# Designing an antibody Fv against the bacterial protease Prp

A glutamate on a strand of Prp, the bacterial ribosomal processing cysteine protease, sits where both chains of the starting antibody Fv meet the target. To one side lies a helix bearing more glutamates; to the other, the strand runs on toward a lysine and a leucine. The structures and effects described here are predictions from a structural model, unverified by experiment.

Target sequence: MITIDFRELTDNNFCLKIEGHSKSAIKGEDIVCAGVSALAQTLVSGCEAELNAEVSGKLESGLCDIKISANKENFEKLQAVCSVFKFGFRKLAEAYPKHIKLN

Starting design: VH: QVQLVESGGGVVQPGRSLRLSCAASGFTLSDYNMHWVRQAPGKGLEWVAIIKRYKDYKYYADSVKGRFTISRDNSKNTLHLQMNSLRAEDTAIYYCARQRGGFGAELFTNALAVWGQGTTVTVSS VL: QSVLTQPPSVSEAPRQRVTISCSGSSSNTGIDYINWYQQFPGKAPKLLIYYDNERASGVSDRFSGSKSGTSASLAISGLQSEDEAYYYCAAWDTSRRRYVFGGGTKLTVL

Here is the predicted structure of the unmutated complex.
């Protein structure tokens, strides 16, 4: 079970926490992990590259604990991007309810 | 072998300029956030500047803002620090440092994981 | 201004445990994870601990980091004479977009 926690903190900070263990014998888990990883990596690197966002934390297999923030110039853009990615995580959780839980 | 080597230090009079270089080997400089950190004689570490890996966004300590410019030449894999209007308080060993986490890395931390050996700048009459 | 405060010096006998504190000031609203650096005289700093409590590659498990609230600590167990050095805490201040070092702590092994 992969648990995703994606929330807005105070002062235009966003926190993405993804925890989960992968059992290699579980059917469909490779596809689910790949989808979650692609969304997380795109969000993190894309925000840094395109919005000059401040990004810190871990993004590795089995653990994501990331904090993202923007300056005032890019605050609304970061909110919009995060809303789109939260939609993506929600759709994955709906498609794979046995493997993904969105908090 | 990942390595950083600083050069360009020397003795100069106040008001003059110096340009420091930091040659990087074993990695692509533009994939990493890069920093300058200095240490005055007998004093602690003082952060000077960063150049970000994406779009070369730059930030400076208040003590050097407007006088120092961080830059990089990706074709030569070299980081620079242009230091103008030098003052006695700029006397220090200057280190370049690579921030942990690069392009494709799984870890993004603000830790300075790779350091050069430093180059000495002395500003005196 | 320094926003991370360390004691100027600590000392302890060999084989004992010492802790070095690192505390934030009231203006440290953007400080996140604490990193620790070791510096021997005449040498460049070396990363010991990052992410509050993760050891850098090749660092002895005698070194450990911890953080509670705005206060962080570096602990060194089984003190050896080779541990005599300066130790710096540091962090990125995301709100001010600046890297901050503590003032440094000289460790003496008695």
């Amino acid at each position: 079970m992969i648990t995703i926690d994606f929330r807005e903190l105070t002062d235009n900070n966003f926190c993405l926490k993804i925890e989960g263990h992968s059992k290699s014998a579980i059917k469909g888990e490779d596809i689910v992990c790949a989808g979650v990883s692609a969304l997380a990596q795109t969000l993190v690197s894309g925000c840094e590259a395109e919005l000059n966002a401040e990004v810190s934390g871990k993004l590795e297999s089995g653990l994501c604990d990331i904090k993202i923030s923007a300056n005032k110039e890019n605050f609304e853009k970061l909110q919009a991007v995060c809303s789109v990615f939260k939609f993506g995580f929600r759709k994955l959780a709906e498609a794979y309810p046995k493997h993904i839980k969105l908090n | 072998q990942v390595q950083l080597v600083e050069s360009g230090g020397g003795v100069v009079q106040p008001g003059r300029s110096l340009r420091l270089s930091c040659a990087a080997s074993g990695f692509t400089l533009s994939d990493y956030n890069m920093h300058w950190v200095r240490q005055a004689p007998g004093k602690g570490l003082e952060w000077v500047a960063i150049i970000k890996r994406y779009k070369d966004y730059k930030y400076y300590a208040d003590s050097v803002k407007g006088r120092f410019t961080i830059s990089r030449d990706n074709s030569k894999n070299t980081l620079h620090l242009q230091m103008n209007s030098l003052r006695a308080e700029d006397t220090a060993i200057y280190y370049c440092a690579r921030q942990r986490g690069g392009f494709g890395a799984e870890l993004f931390t603000n830790a300075l994981a790779v350091w050069g050996q430093g180059t000495t700048v002395t500003v005196s009459s | 201004q320094s926003v991370l405060t360390q004691p100027p010096s600590v000392s302890e006998a060999p084989r004992q445990r010492v802790t070095i504190s690192c505390s934030g000031s009231s203006s440290n609203t953007g400080i996140d994870y604490i990193n620790w650096y070791q510096q021997f005289p005449g040498k460049a700093p070396k990363l010991l601990i990052y992410y509050d409590n993760e050891r850098a590659s090749g660092v002895s498990d005698r070194f450990s980091g911890s953080k509670s609230g705005t206060s962080a600590s570096l602990a060194i167990s089984g003190l050896q004479s080779e541990d005599e050095a300066y130790y710096y805490c540091a962090a990125w201040d995301t709100s001010r977009r600046r890297y901050v070092f503590g003032g440094g702590t000289k460790l003496t092994v008695l």

Numbering is sequential along each chain. Each trial mutates the template, meaning the best design so far, and is compared with it.

## Heavy-chain N33D

N33D, in CDR-H1, is predicted to preserve affinity. The asparagine only grazes target E48, and aspartate puts a like charge beside it. Heavy-chain K52 switches its salt bridge from target E54 to E48, which may offset the repulsion. The template is unchanged.

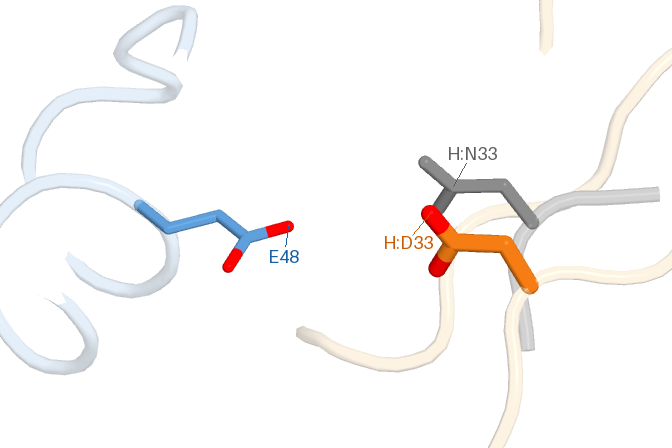
Heavy-chain N33D beside target E48, with the old side chain in gray, the new one in orange and target residues in blue. The close-ups each come from a single predicted structure, whose polar contacts are dashed; the text counts only contacts that most of the models share.

## Heavy-chain F108W and light-chain Y33R

This variant is modelled to bind as well as the template. In CDR-H3, tryptophan keeps phenylalanine's contacts with target V44 and L59 and its backbone hydrogen bond to G57, while reaching S45 and hydrogen-bonding to E48. In CDR-L1, arginine trades faint contact with target S56 and G57 for faint contact with D65. Neither mutation is kept.

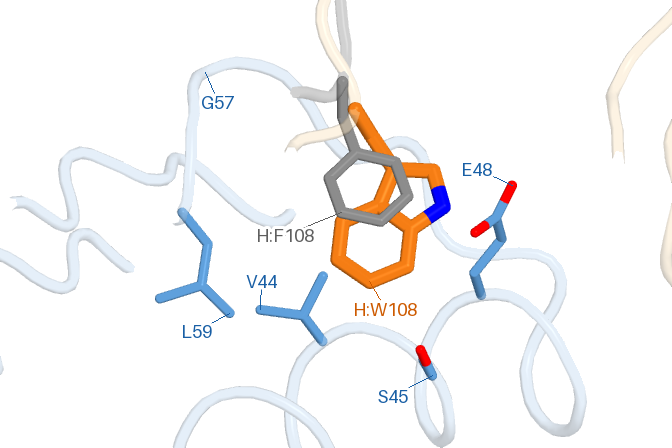
Heavy-chain F108W with target V44, S45, E48, G57 and L59.

## Heavy-chain N110H and light-chain R97Q

With both mutations, predicted binding is as strong as in the template. Histidine in CDR-H3 brushes target E54 and V55, where asparagine has no steady contact. Glutamine in CDR-L3 gives up arginine's salt bridge to target E54 and hydrogen bond to the N52 backbone, suggesting that these are dispensable or compensated. Both are dropped.

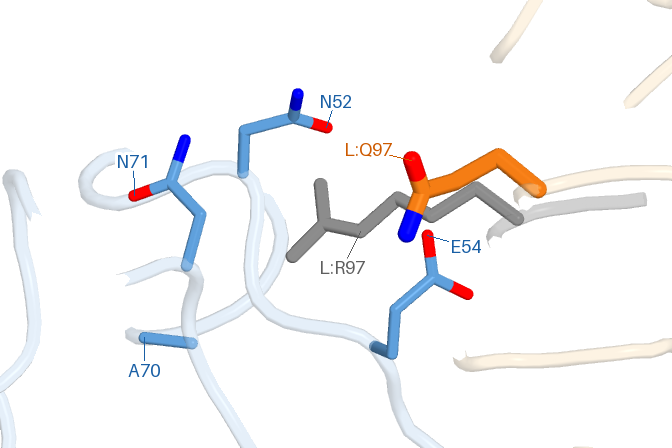
Light-chain R97Q with target N52, E54, A70 and N71.

## Heavy-chain Y57I

With Y57I, in CDR-H2, the computed binder performs like the template. Isoleucine rests against target N52 as tyrosine does, so the aromatic ring appears unnecessary. The template stands.

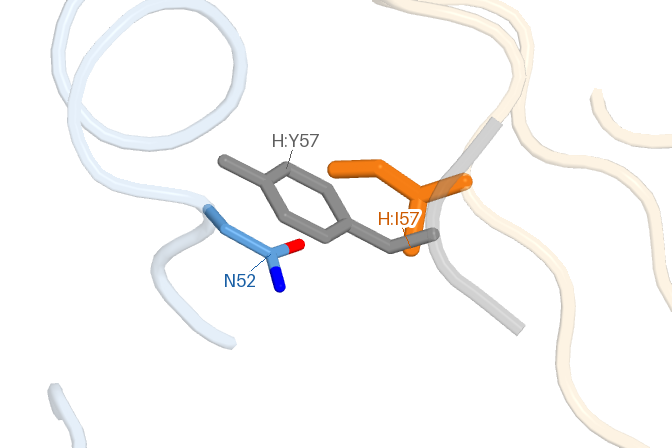
Heavy-chain Y57I beside target N52.

## Heavy-chain K55L

K55L, in CDR-H2, leaves a weaker predicted binder and is discarded. Lysine forms a salt bridge with target E50, whereas leucine only lies against A49. Leaving that glutamate without its polar partner probably explains the loss.

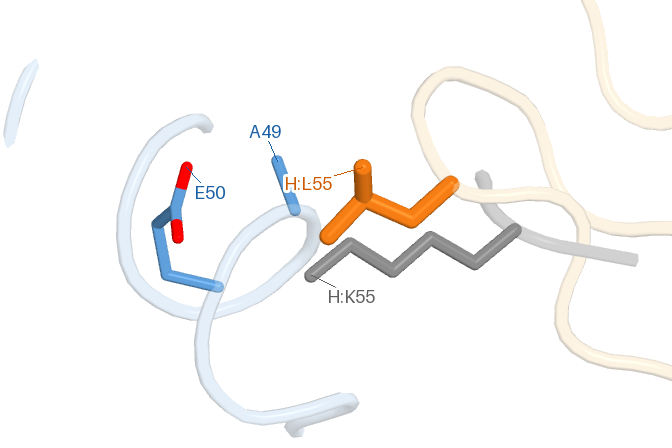
Heavy-chain K55L with target A49 and E50.

## Heavy-chain Y54R

Y54R, in CDR-H2, is expected to preserve affinity. Tyrosine lies against target E48 and A49; arginine keeps A49 and forms a salt bridge with E50. The pose shifts, however, and CDR-H3 loses contacts with target G57 and K58, perhaps cancelling the gain. The template is retained.

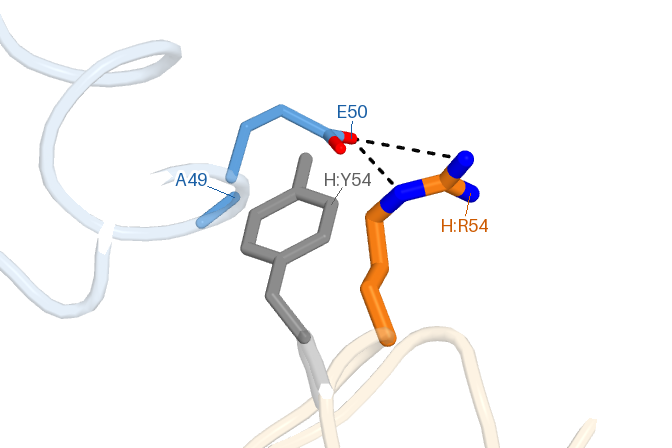
Heavy-chain Y54R with target A49 and E50, the old binder overlaid on the new pose.

## Heavy-chain Y59L

The Y59L variant is predicted to be as good a binder as the template. This CDR-H2 position loses its hydrogen bond to target N52, and leucine merely skims E54. Heavy-chain K52 picks up a hydrogen bond to N52, possibly compensating. The mutation is not adopted.

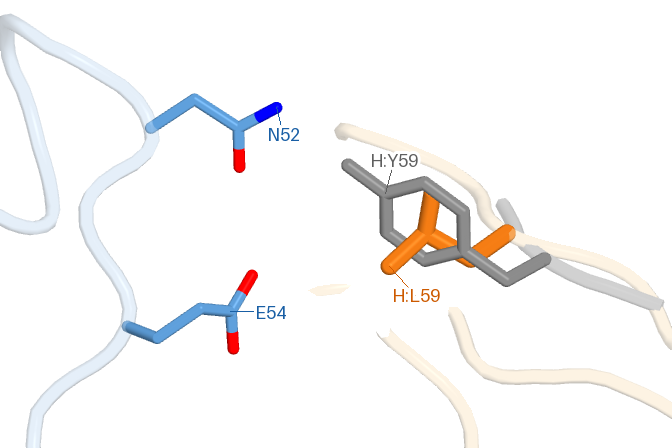
Heavy-chain Y59L with target N52 and E54.

## Light-chain E54Q

In the E54Q variant, modelled binding is as strong as in the template. The CDR-L2 salt bridge to target K58 disappears, and glutamine finds no lasting partner, so this charge pair seems to contribute little. The template stays.

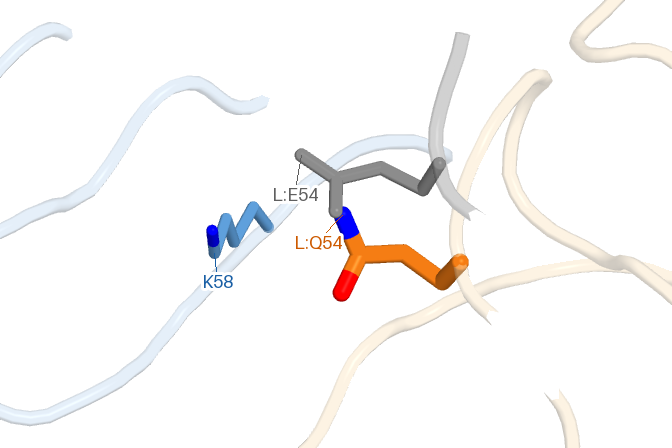
Light-chain E54Q beside target K58.

## Heavy-chain K55Y

With K55Y, the binder is computed to match the template. Tyrosine replaces the salt bridge to target E50 with a hydrogen bond and lies against A49 and E50. Taken with K55L, this suggests that the position needs a polar partner for E50, though not necessarily a charge. Lysine is retained.

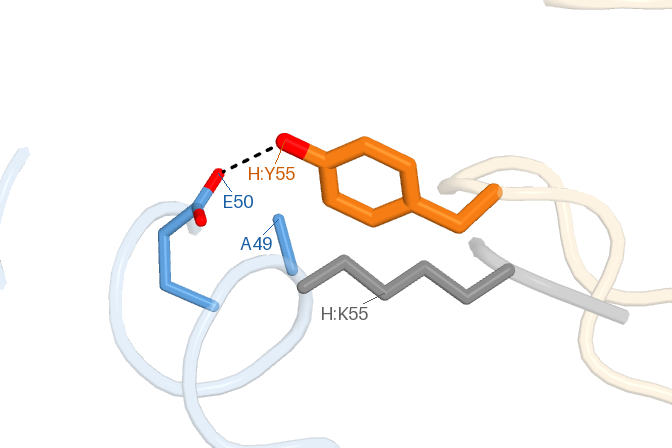
Heavy-chain K55Y with target A49 and E50.

## Heavy-chain E106Y

E106Y, in CDR-H3, leaves an equally good predicted binder. Tyrosine removes the like charge beside target E60, but also loses the packing there and the backbone hydrogen bond to L59. These effects may cancel, and the template is unchanged.

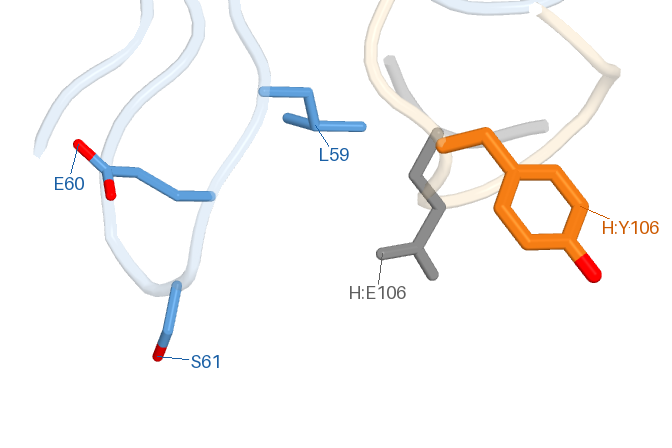
Heavy-chain E106Y with target L59, E60 and S61.

## Heavy-chain Y57D

Y57D is predicted to reduce affinity and is discarded. Aspartate hydrogen-bonds to target N52 in place of tyrosine's packing, while heavy-chain Y59 and light-chain R97 lose their hydrogen bonds to that residue. Since isoleucine is tolerated, the likely problem is lost packing or negative charge near an acidic surface.

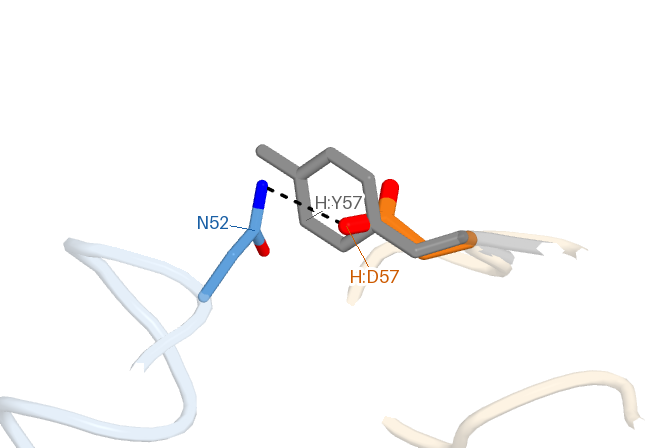
Heavy-chain Y57D beside target N52.

## Light-chain R97W

The R97W variant is modelled to be a better binder and becomes the template. Arginine's bonds to target E54 and the N52 backbone give way to an indole ring lying across E54, S69, A70 and N71. Light-chain D32 also gains a salt bridge to target K67. Broad packing seems to suit this patch better than a charge pair.

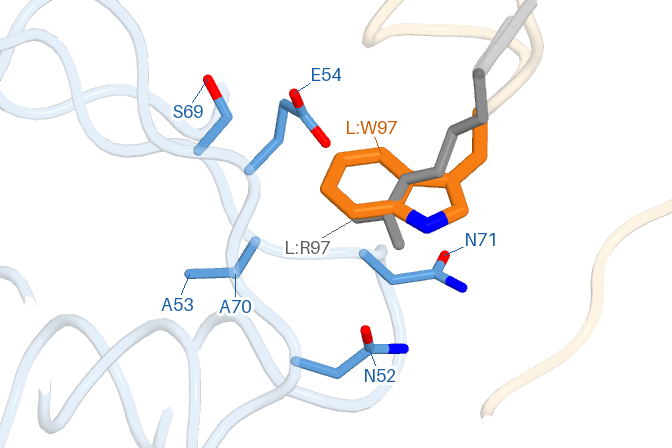
Light-chain R97W with target N52, A53, E54, S69, A70 and N71.

## Heavy-chain Y59W

In the Y59W variant, predicted binding is stronger than in the template, and the mutation is carried forward. Tyrosine's packing and hydrogen bond at target N52 are lost, and tryptophan only grazes N71. Heavy-chain Y57 gains a hydrogen bond to the target A49 backbone, but the contacts do not clearly explain the improvement.

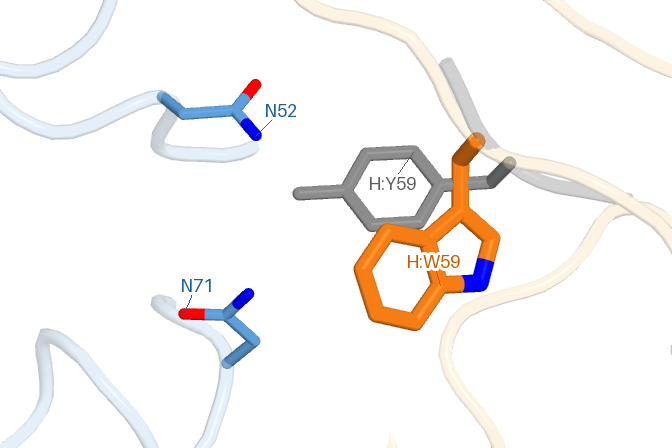
Heavy-chain Y59W with target N52 and N71.

## Heavy-chain F108M

With F108M, the modelled binder performs like the template. Methionine loses contact with target S56 but keeps V44, V55, L59, I66 and the backbone hydrogen bond to G57. This greasy patch apparently accepts various large hydrophobic side chains. Phenylalanine stays.

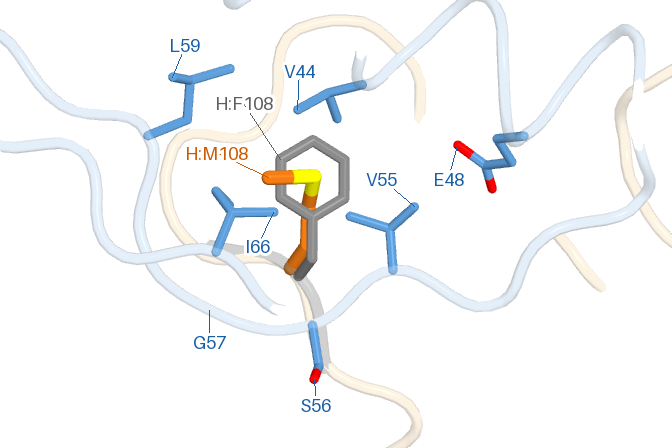
Heavy-chain F108M with target V44, E48, V55, S56, G57, L59 and I66.

## Heavy-chain K52I

K52I, in CDR-H2, leaves a far weaker predicted binder and is discarded. Lysine forms a salt bridge with target E54 and hydrogen bonds with N52 and the A53 backbone. Isoleucine can make none of these, and the complex cannot be placed reliably, suggesting that the lysine anchors the interface.

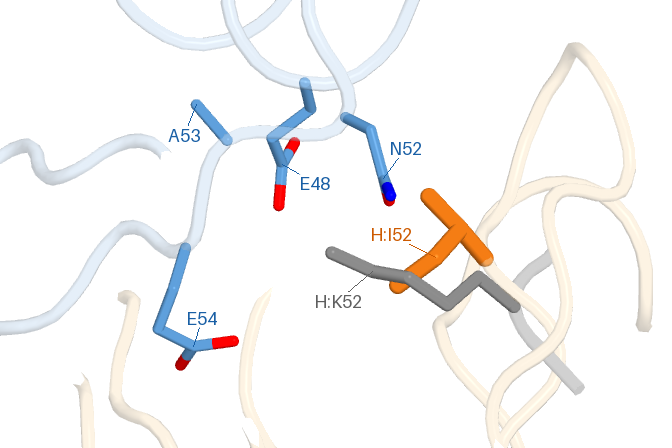
Heavy-chain K52I with target E48, N52, A53 and E54.

## Heavy-chain Y57T and L107I

Together, these mutations are predicted to enhance affinity, and both enter the template. Threonine gives up tyrosine's hydrogen bonds to the backbone of target A49 and E50, but both touches and hydrogen-bonds to N52, without aspartate's charge. In CDR-H3, isoleucine rests against target K58 as leucine does. Heavy-chain W59 now lies against target N52, and heavy-chain N110 hydrogen-bonds to target E54. Neither mutation can be credited alone.

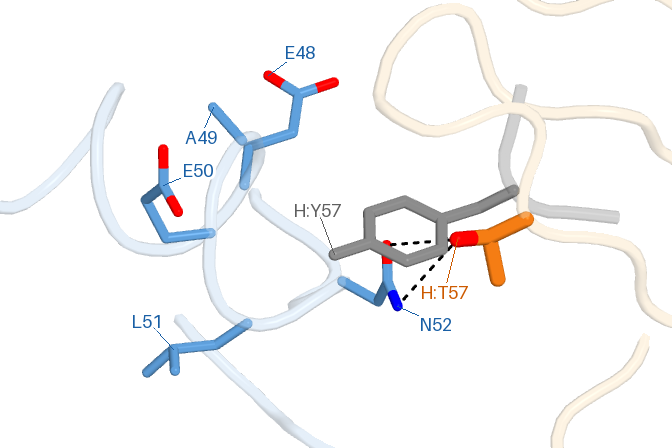
Heavy-chain Y57T with target E48, A49, E50, L51 and N52.

## Light-chain I31Y

The I31Y variant is computed to be a worse binder and is dropped. Isoleucine in CDR-L1 has no steady contact, whereas tyrosine reaches target N13, K67 and S69, hydrogen-bonding to the latter two. However, light-chain D32 loses its salt bridge to target K67, light-chain T94 leaves S69, and heavy-chain F108 leaves V55. The new contacts seem to displace more useful ones.

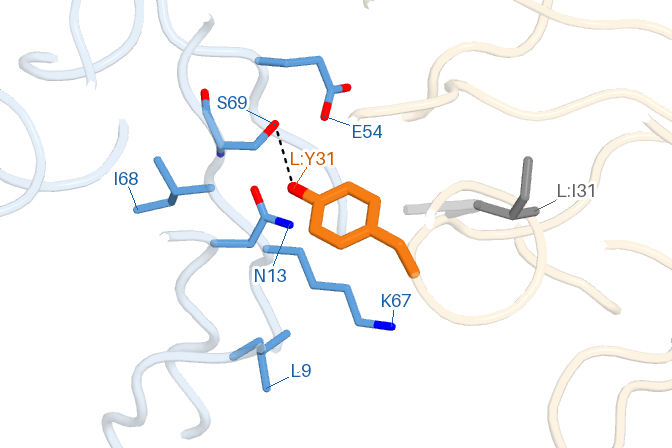
Light-chain I31Y with target L9, N13, E54, K67, I68 and S69, the old binder overlaid on the new pose.

## Heavy-chain E106K

In the E106K variant, expected binding is as strong as in the template. Lysine keeps the backbone hydrogen bond to target L59 and the packing against E60. It removes the like charge but forms no salt bridge, so charge seems unimportant here. The template stands.

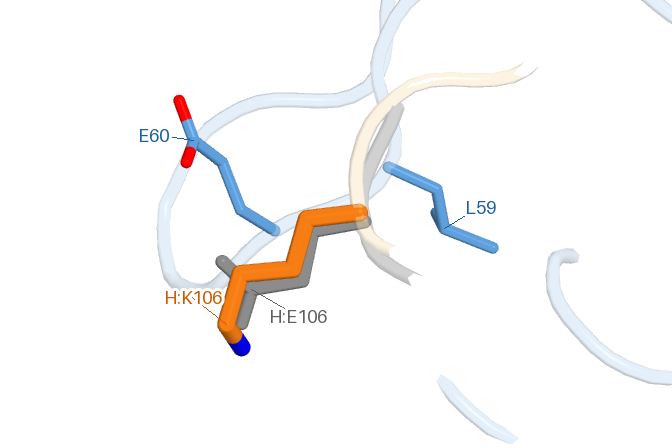
Heavy-chain E106K with target L59 and E60.

## What Prp wants from a binder

The best design carries heavy-chain Y57T, Y59W and L107I with light-chain R97W. It is predicted to bind far better than the starting design, with a confidently modelled interface.

Final design: VH: QVQLVESGGGVVQPGRSLRLSCAASGFTLSDYNMHWVRQAPGKGLEWVAIIKRYKDTKWYADSVKGRFTISRDNSKNTLHLQMNSLRAEDTAIYYCARQRGGFGAEIFTNALAVWGQGTTVTVSS VL: QSVLTQPPSVSEAPRQRVTISCSGSSSNTGIDYINWYQQFPGKAPKLLIYYDNERASGVSDRFSGSKSGTSASLAISGLQSEDEAYYYCAAWDTSRWRYVFGGGTKLTVL

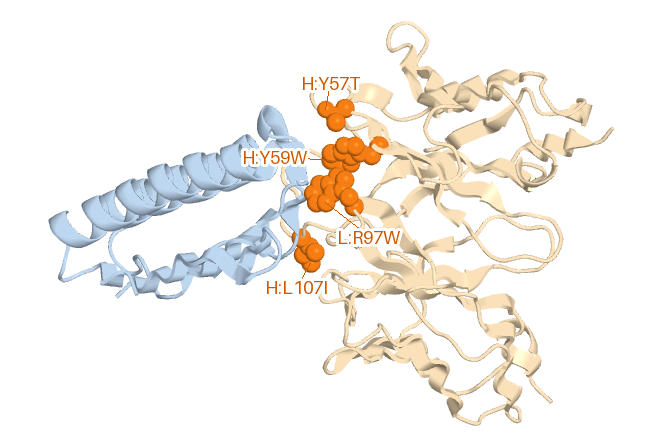
The final complex, with the target in pale blue, the binder in pale orange and side chains that differ from the start as orange spheres.

Along the acidic stretch, the predictions favor lysine at heavy-chain 52, facing target E54, and a polar partner for target E50, lysine or tyrosine, at heavy-chain 55. Heavy-chain R53 pairs with target E48, though its contribution is untested. Beside target N52, they favor tryptophan at heavy-chain 59 and an uncharged residue at heavy-chain 57, where threonine does best alongside heavy-chain I107.

The predictions also favor tryptophan at light-chain 97, covering target E54 and S69 through N71, and a large hydrophobe at heavy-chain 108, against target V55, L59 and I66. Charge at heavy-chain 106 and light-chain 54 appears to matter little. The changes to avoid are aliphatic replacements at heavy-chain 52 or 55, aspartate at heavy-chain 57, and a light-chain 31 tyrosine that adds contacts at its neighbours' expense.